Editing an antibody against a Leptospira VapC toxin

The target is a VapC family toxin from a type II toxin-antitoxin system of Leptospira: MILIDTHIWIWWVSGSEQLKLSEKRELDKLLEPPCIVAVSLWELSLLFQLERISFKIPIFEWLELATNPSLVRILDCTPEIAKELIKLPKAMHRDPADRLILATAKANDLVLMTRDKNLDRLCKMNSLRIQNL

The starting antibody Fv has these variable domains: VH: QVQLVQSGAEVKKPGSSVKVSCKASGGTLSDYPISWVRQAPGQGLEWMGGIFPSDGSANYAQKFQGRVTITADESTSTAYMELSSLRSEDTAVYYCARPLEGGFLSFYALDVWGQGTLVTVSS VL: AIRMTQSPSSVSASVGDRVTITCRASQGGILLLAWYQQKPGRAPKLLISTDNSLHSGVPSRFSGGGSGRGFTLTISSLQLEDFATYYCQQRLYSRITFGQGTKVEIK

The predicted pose of the binder on its target:
Amino acid sequence: MILIDTHIWIWWVSGSEQLKLSEKRELDKLLEPPCIVAVSLWELSLLFQLERISFKIPIFEWLELATNPSLVRILDCTPEIAKELIKLPKAMHRDPADRLILATAKANDLVLMTRDKNLDRLCKMNSLRIQNL
Amino acid sequence: QVQLVQSGAEVKKPGSSVKVSCKASGGTLSDYPISWVRQAPGQGLEWMGGIFPSDGSANYAQKFQGRVTITADESTSTAYMELSSLRSEDTAVYYCARPLEGGFLSFYALDVWGQGTLVTVSS
Amino acid sequence: AIRMTQSPSSVSASVGDRVTITCRASQGGILLLAWYQQKPGRAPKLLISTDNSLHSGVPSRFSGGGSGRGFTLTISSLQLEDFATYYCQQRLYSRITFGQGTKVEIK
């Protein structure tokens, strides 16, 4: 089961050229929806309000389509995820979304797909990732 | 600019098999899945199955389970659909199709269609 | 297996009429649909993508939408070239399902 970060989710759904062909193929083949963390919804709303992303369709329509249960599974924060948050090293950056994504992957034994070098580095210790080619 | 060119019409006897080809030109086959869709005379569109040419992963509609085999040859940019144990109700036009390039969930919609291959099953 | 049901099965209409076609899945709501037009002897042509956007070269009189009654394709002012059969299509992961079609005929 694969957990994708916020940018991978946005790029995949939107058909962005920023998504690598190898990443697109892996996601398009899935027989079950990849997961996103609920915090990815917050990140999307923030990126949109700050005008750091835009879409060809209205944002409310985009959001409804991009969160379709047949497309992605949204994972909420649980006590198990909170326990994994507590275990994260204090030296880790204070980005709350990155911390939640990593803790969710650990608590649910998910393979994380990400372009974030900090997340990639931290995952080397405990999690499997999809190779980017 | 990608085009899908299919093999010619065929007439087959019941109980036999047919193998229809679908060649991509003006692009590569390996970047996208290929779907096979048929249409009996006066009837609607019916998805038969599809393939991811990059690794040969195929999926079939349950109705055709055990009778359809979909393959691809990346070196020739050609996909194939073979239907066995033919019956008169398999008389149809068979299409190959490939998804949109880019855009919102472009993988989910079929943009490029082959010209169709009429397969007639009669004794 | 998920069925796609279109309504109506056929419609008889005149040039200038507004035509609405609906599509529903047999299980749950459908949120990710594409729409196709097919004329006799021709391959289907994509009209509306899964984000309800018009495919390239499709006239603006075509529009897609969703409601509590299902998803719709609307032709705001029917033209002679619009007499055809229309299909909705859902994709669930690697699987595709088409509606049974709606034939739009000249009155």

Antibody residues are marked HC (heavy chain) or LC (light chain), and unmarked residues belong to the target. Numbering runs sequentially along each chain. All structures here are computed, and each mutant is judged by a predicted interface score, not by a measured affinity.

The site combines a charged helix, carrying Lys24, Arg25, Asp28 and Lys29, with a hydrophobic surface around Val13, Trp62, Leu65 and Leu71. At the start, HC Asp31 and HC Asp55 form salt bridges with Arg25 and Lys29, respectively. CDR-H3 reaches the hydrophobic surface, while the LC lies against Asn68, Ser70 and the loop from Leu31 to Pro33. Each mutant is made from the current lead and compared with it.

HC Glu101Val, in CDR-H3, is predicted to boost binding and becomes the current lead. Neither the glutamate nor the valine holds a steady contact with the target, so contacts do not explain the gain. Removing a charge or changing the loop's preferred shape may help indirectly.

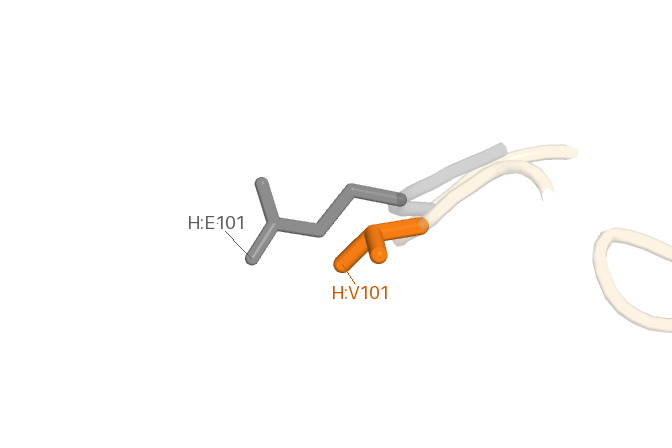
HC Glu101Val, with no target residue near enough to draw; close-ups show the old side chain in gray, the new one in orange and target residues in blue. Dashes in these pictures mark polar contacts in a single prediction; the discussion ignores those that don't recur across predictions.

LC Tyr93Phe, in CDR-L3, leaves predicted binding about the same, and the current lead stays. The tyrosine rests against Leu31, Glu32, Pro33 and Ser70, and the phenylalanine against Leu30, Glu32 and Pro33. Either ring can cover this loop, which suggests that the hydroxyl adds little.

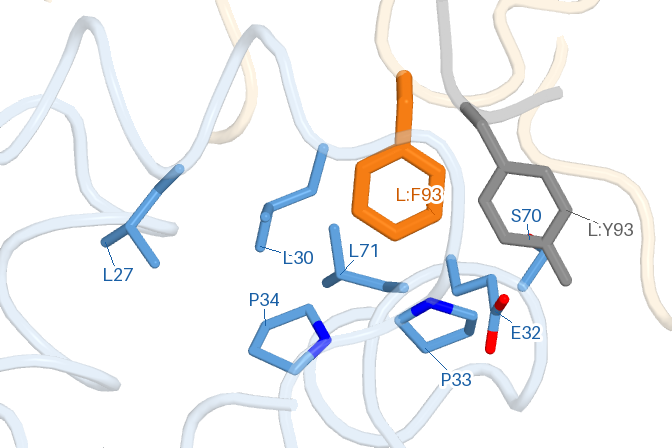
LC Tyr93Phe with Leu27, Leu30, Glu32, Pro33, Pro34, Ser70 and Leu71.

The mutant combining HC Gly102Ala and LC Ile30Asn is superior by the score, and both edits are carried forward. In CDR-H3, HC Gly102 only grazes Gly15, and the alanine has no lasting contact. In CDR-L1, LC Ile30 has no stable partner, whereas the asparagine's backbone hydrogen-bonds to Asn68. The backbone of HC Ser106 also gains a hydrogen bond to Lys24. Both loops may be better seated, but the credit cannot be divided between the edits.

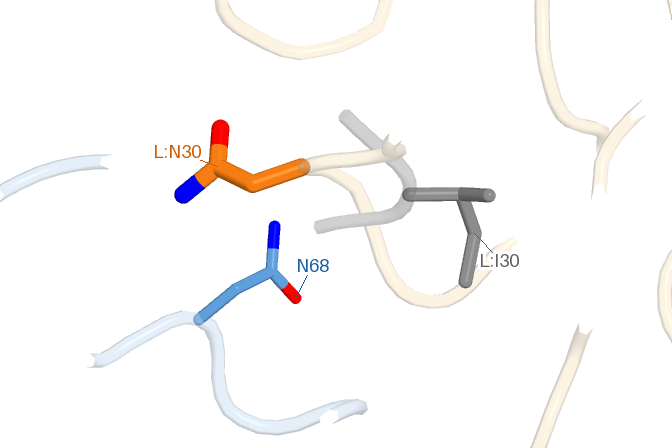
LC Ile30Asn with Asn68.

HC Leu105Phe, in CDR-H3, is predicted to diminish binding sharply and is dropped. Like the leucine, the phenylalanine touches Val13 and Leu71 and makes a backbone-to-backbone hydrogen bond with Val13. It also reaches Leu65. However, LC Leu32 loses Asn68, and LC Arg91 loses its hydrogen bond to the Asp28 backbone. The larger ring may gain its extra contact by pushing the LC out of place.

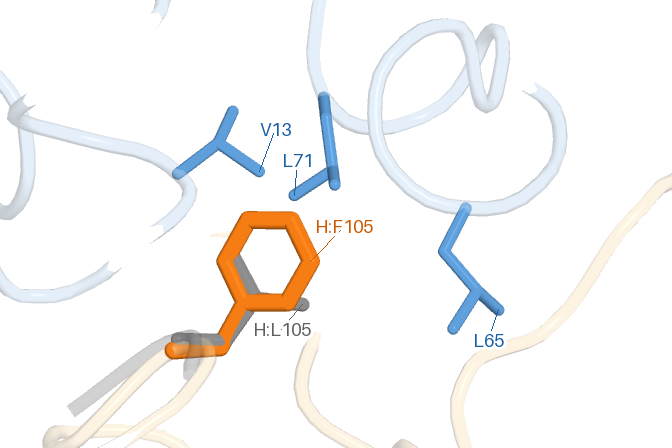
HC Leu105Phe with Val13, Leu65 and Leu71.

With HC Asp31Phe, in CDR-H1, the antibody is expected to be a weaker binder, so the aspartate stays. In the current lead it no longer shows the starting salt bridge and merely brushes Leu21. The phenylalanine sits more firmly against Leu21, to no benefit. One possible reason is that an acidic group suits the neighborhood of Arg25 even without a steady bond.

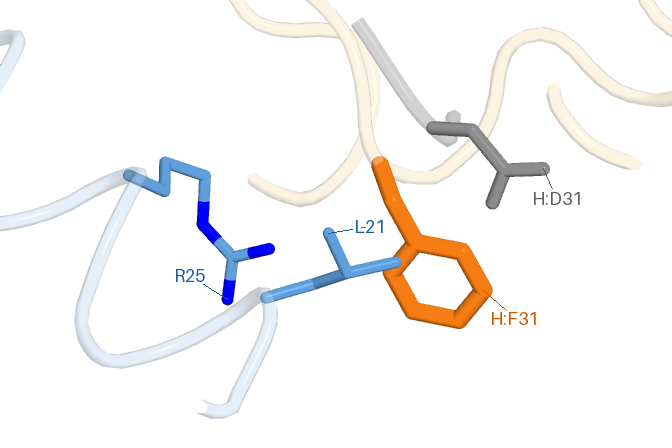
HC Asp31Phe with Leu21 and Arg25.

HC Tyr108Asn, in CDR-H3, is predicted to bind worse and is set aside. The tyrosine lies against Leu71, which the shorter, polar asparagine fails to hold, and LC Leu32 loses Leu71 too. LC Tyr93 picks up Leu30 and a hydrogen bond to the Ser70 backbone, but these apparently do not make up for uncovering the hydrophobic leucine.

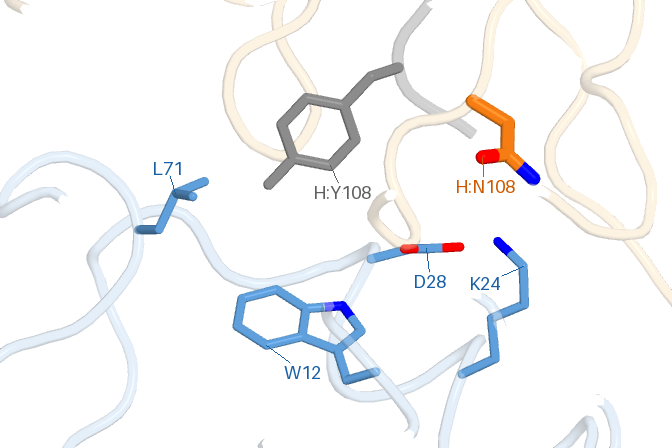
HC Tyr108Asn with Trp12, Lys24, Asp28 and Leu71.

HC Ser106Arg, also in CDR-H3, is inferior by the score and is not kept. The serine hydrogen-bonds to Lys24 through both backbone and side chain. Arginine retains only the backbone bond and leans on Gly15, while LC Arg91 lets go of the Asp28 backbone. Replacing a small hydrogen-bond acceptor with a long, positive side chain is probably a poor trade beside a lysine.

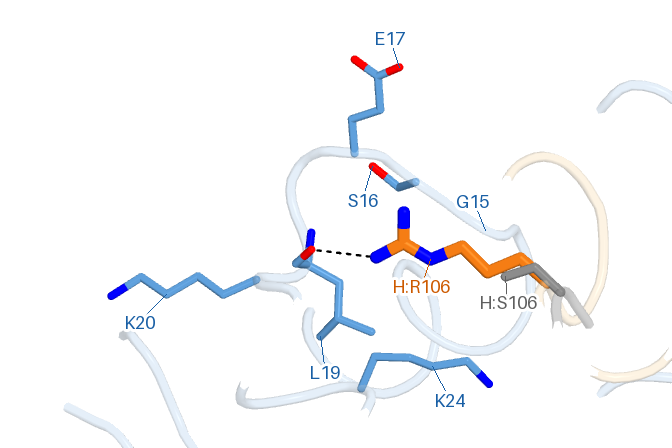
HC Ser106Arg with Gly15, Ser16, Glu17, Leu19, Lys20 and Lys24.

For HC Gly103Asp, binding is predicted to be far worse, and the current lead is unchanged. This CDR-H3 glycine skims Val13, Ser14 and Gly15. The mutant cannot be placed on the target with confidence, so its contacts are unknown. The loop may need glycine's flexibility, or may pass too close to the target to fit a charged side chain.

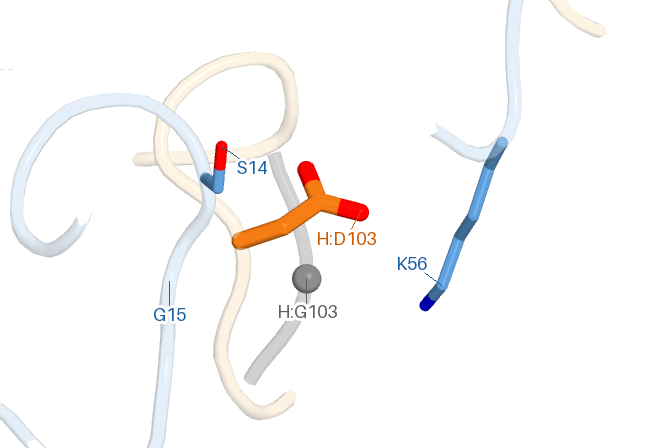
HC Gly103Asp with Ser14, Gly15 and Lys56.

HC Tyr108Glu is expected to be a much weaker binder and is discarded. The tyrosine's contact with Leu71 gives way to a model with no reliable binding arrangement. Like asparagine, glutamate lacks a ring to cover the leucine. It also brings a negative charge near Asp28, which could explain the larger penalty.

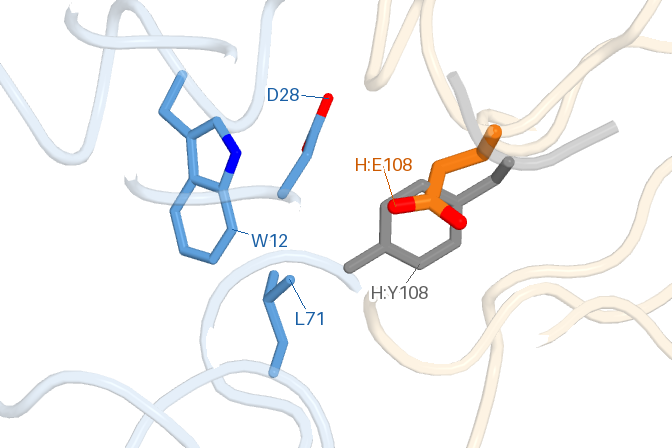
HC Tyr108Glu with Trp12, Asp28 and Leu71.

HC Asp31Ile is predicted to diminish binding, so the aspartate again remains. Isoleucine turns a glancing contact with Leu21 into closer packing, while LC Ser94 loses Lys29. An aromatic and a branched side chain have now both reached Leu21 and fared worse, suggesting that polarity or charge is worth more here than hydrophobic contact.

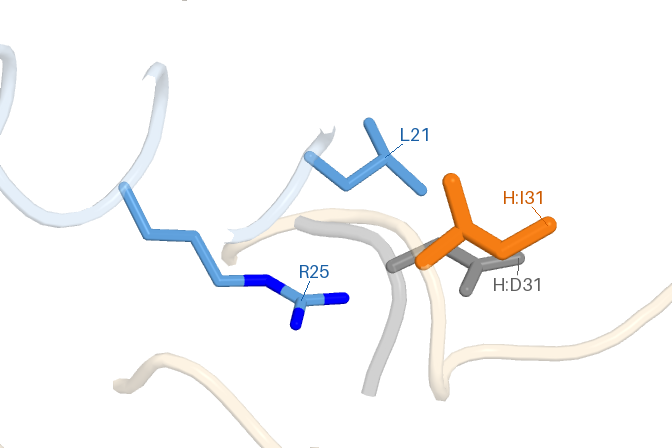
HC Asp31Ile with Leu21 and Arg25.

HC Phe52Tyr, in CDR-H2, is predicted to bind better and takes over as the current lead. Both rings lie against Arg25 and Lys29, but tyrosine adds a hydrogen bond to Asp28. HC Leu105 loses its packing with Val13, and LC Ser94 its packing with Lys29. The likely advantage is that the hydroxyl finds a carboxylate partner while the ring stays on the helix.

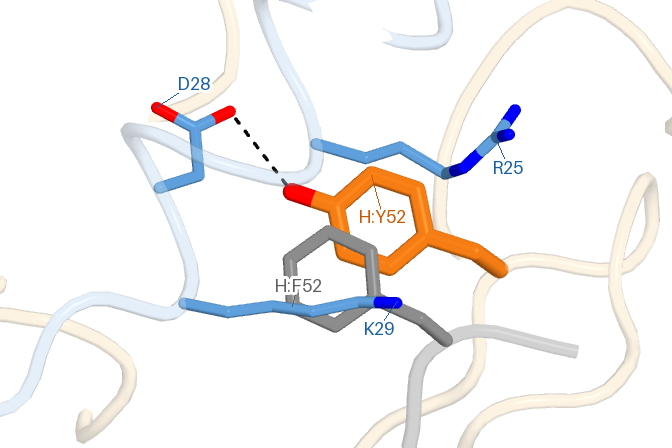
HC Phe52Tyr with Arg25, Asp28 and Lys29.

Together, LC Tyr93Phe and LC Ser94Asn come out about level with the current lead by the score and are not adopted. Either ring at LC position 93 covers Leu30, Leu31, Glu32 and Pro33. The serine makes only light contact with Asp28, Lys29 and Leu30, and the asparagine just extends that light touch to Leu31. Its amide finds no hydrogen-bond partner on the target.

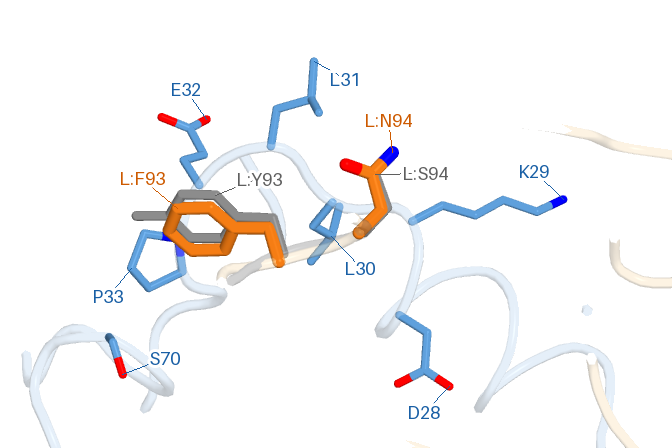
LC Tyr93Phe and LC Ser94Asn with Asp28, Lys29, Leu30, Leu31, Glu32, Pro33 and Ser70.

Combining HC Phe104Leu with LC Tyr93Phe and LC Ser94Asn is predicted to boost binding, and all three edits enter the current lead. The antibody shifts on the target. In CDR-H3, HC Phe104 touches Val13, Trp62 and Leu65, whereas the leucine meets Ser14, Ile57 and Leu65. LC Phe93 leaves Leu31 and Glu32, keeps Leu30 and Pro33, and adds Trp12, Asp28, Pro34 and Leu71. LC Asn94 now sits against Asp28 and hydrogen-bonds to its backbone through both side chain and backbone.

Elsewhere, HC Tyr52 gains packing with Asp28 and LC Leu31 with Leu71. HC Gly103 gives up a backbone hydrogen bond with Gly15, HC Tyr108 leaves Leu71, and LC Leu32 leaves Asn68. Since the LC pair alone is neutral, HC Phe104Leu makes the difference in this setting, perhaps because a smaller side chain lets CDR-L3 settle closer. Whether it would help without the pair is untested.

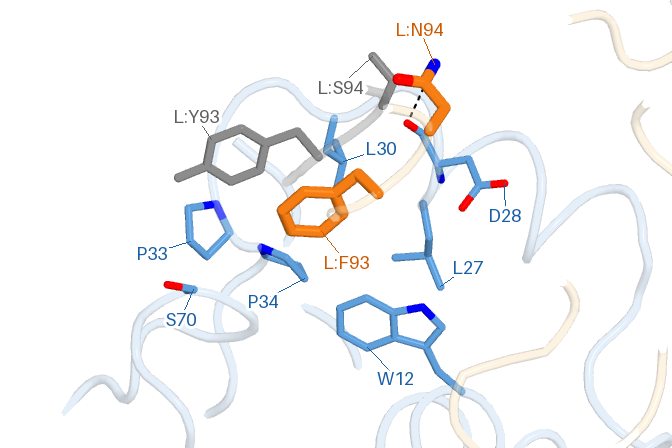
LC Tyr93Phe and LC Ser94Asn with Trp12, Leu27, Asp28, Leu30, Pro33, Pro34 and Ser70.

LC Leu31Tyr, in CDR-L1, makes little difference to predicted binding, and the leucine stays. It spans Asn68, Ser70 and Leu71, while the tyrosine keeps only Leu71. The contacts do not show why that loss costs so little, though Leu71 may be the partner that matters most.

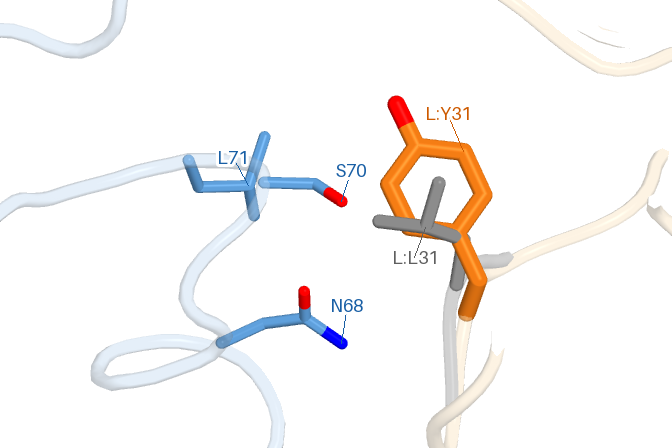
LC Leu31Tyr with Asn68, Ser70 and Leu71.

The LC Phe93Trp mutant is expected to be a weaker binder and is passed over. Tryptophan keeps Trp12, Leu30, Pro33, Pro34 and Leu71 but exchanges Asp28 for Glu32. HC Tyr52 gains Lys29, and HC Phe107 gains Arg25 and Asp28. Against that, HC Asp55 loses its salt bridge with Arg25, and LC Asn94 its packing with Asp28. The bulkier ring seems to disturb the fit along the charged helix.

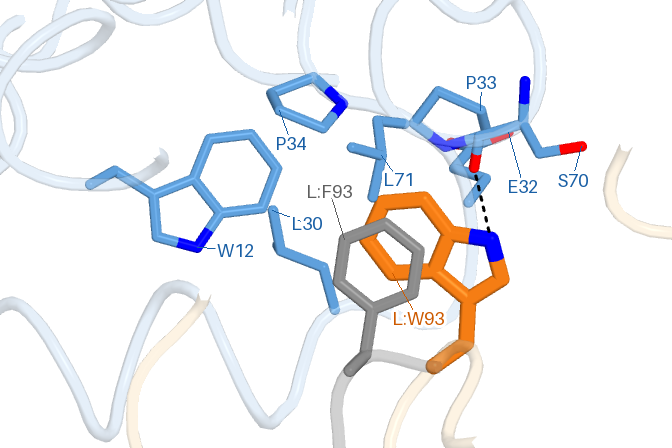
LC Phe93Trp with Trp12, Leu30, Glu32, Pro33, Pro34, Ser70 and Leu71.

HC Tyr52Asp is far inferior by the score, and the tyrosine is retained. Its ring lies against Leu21, Arg25 and Asp28 and its hydroxyl bonds to Asp28, whereas the aspartate mutant yields no dependable model of the complex. Nearby Arg25 and Lys29 might seem to invite an acid, but aspartate removes the ring's broad surface and may repel Asp28.

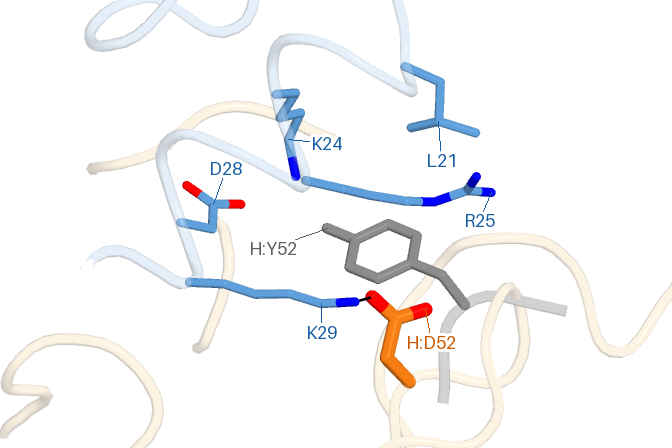
HC Tyr52Asp with Leu21, Lys24, Arg25, Asp28 and Lys29.

The best design overall is the current lead, carrying HC Phe52Tyr, Glu101Val, Gly102Ala and Phe104Leu, and LC Ile30Asn, Tyr93Phe and Ser94Asn. It is predicted to bind far better than the starting antibody, and its interface is modelled with confidence.

Its sequences are: VH: QVQLVQSGAEVKKPGSSVKVSCKASGGTLSDYPISWVRQAPGQGLEWMGGIYPSDGSANYAQKFQGRVTITADESTSTAYMELSSLRSEDTAVYYCARPLVAGLLSFYALDVWGQGTLVTVSS VL: AIRMTQSPSSVSASVGDRVTITCRASQGGNLLLAWYQQKPGRAPKLLISTDNSLHSGVPSRFSGGGSGRGFTLTISSLQLEDFATYYCQQRLFNRITFGQGTKVEIK

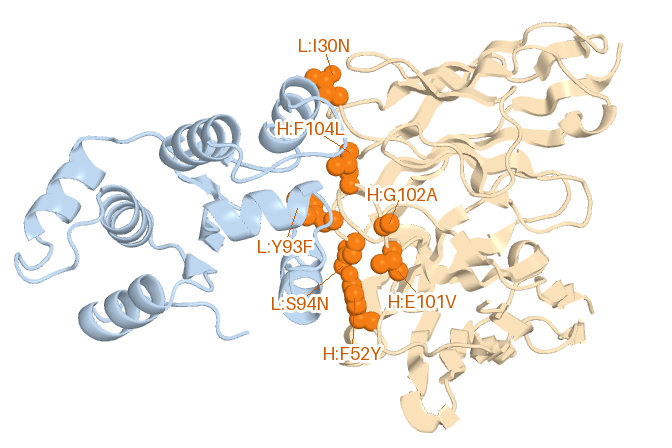
The whole final complex, with the target in pale blue, the antibody in pale orange and side chains that differ from the start as orange spheres.

On the target's charged helix, the predictions favor an aromatic ring with a hydrogen-bond donor at HC position 52, supported by polar neighbors. HC Ser54 bonds to Arg25, and HC Asp55 pairs with Arg25 and Lys29. Asp28 is a hub, engaged by HC Tyr52, LC Arg91 and LC Asn94, while HC Ser106 and HC Phe107 lie against Lys24.

On the hydrophobic surface, they favor moderate size: leucine at HC positions 104 and 105, and phenylalanine at LC position 93 among Trp12, Pro33, Pro34 and Leu71. CDR-L1 completes the interface, with LC Asn30 bonding to Glu64 and LC Leu31 and LC Leu32 covering Leu71 and Leu65. Valine is preferred to glutamate at HC position 101, though no contact explains why.

The predictions disfavor larger rings at HC position 105 and LC position 93, hydrophobic replacements for HC Asp31, arginine for HC Ser106, and acids at HC positions 52, 103 and 108. HC position 108 also fares better with tyrosine than with asparagine. A new contact is a poor guide on its own, so check what each edit costs across the rest of the interface.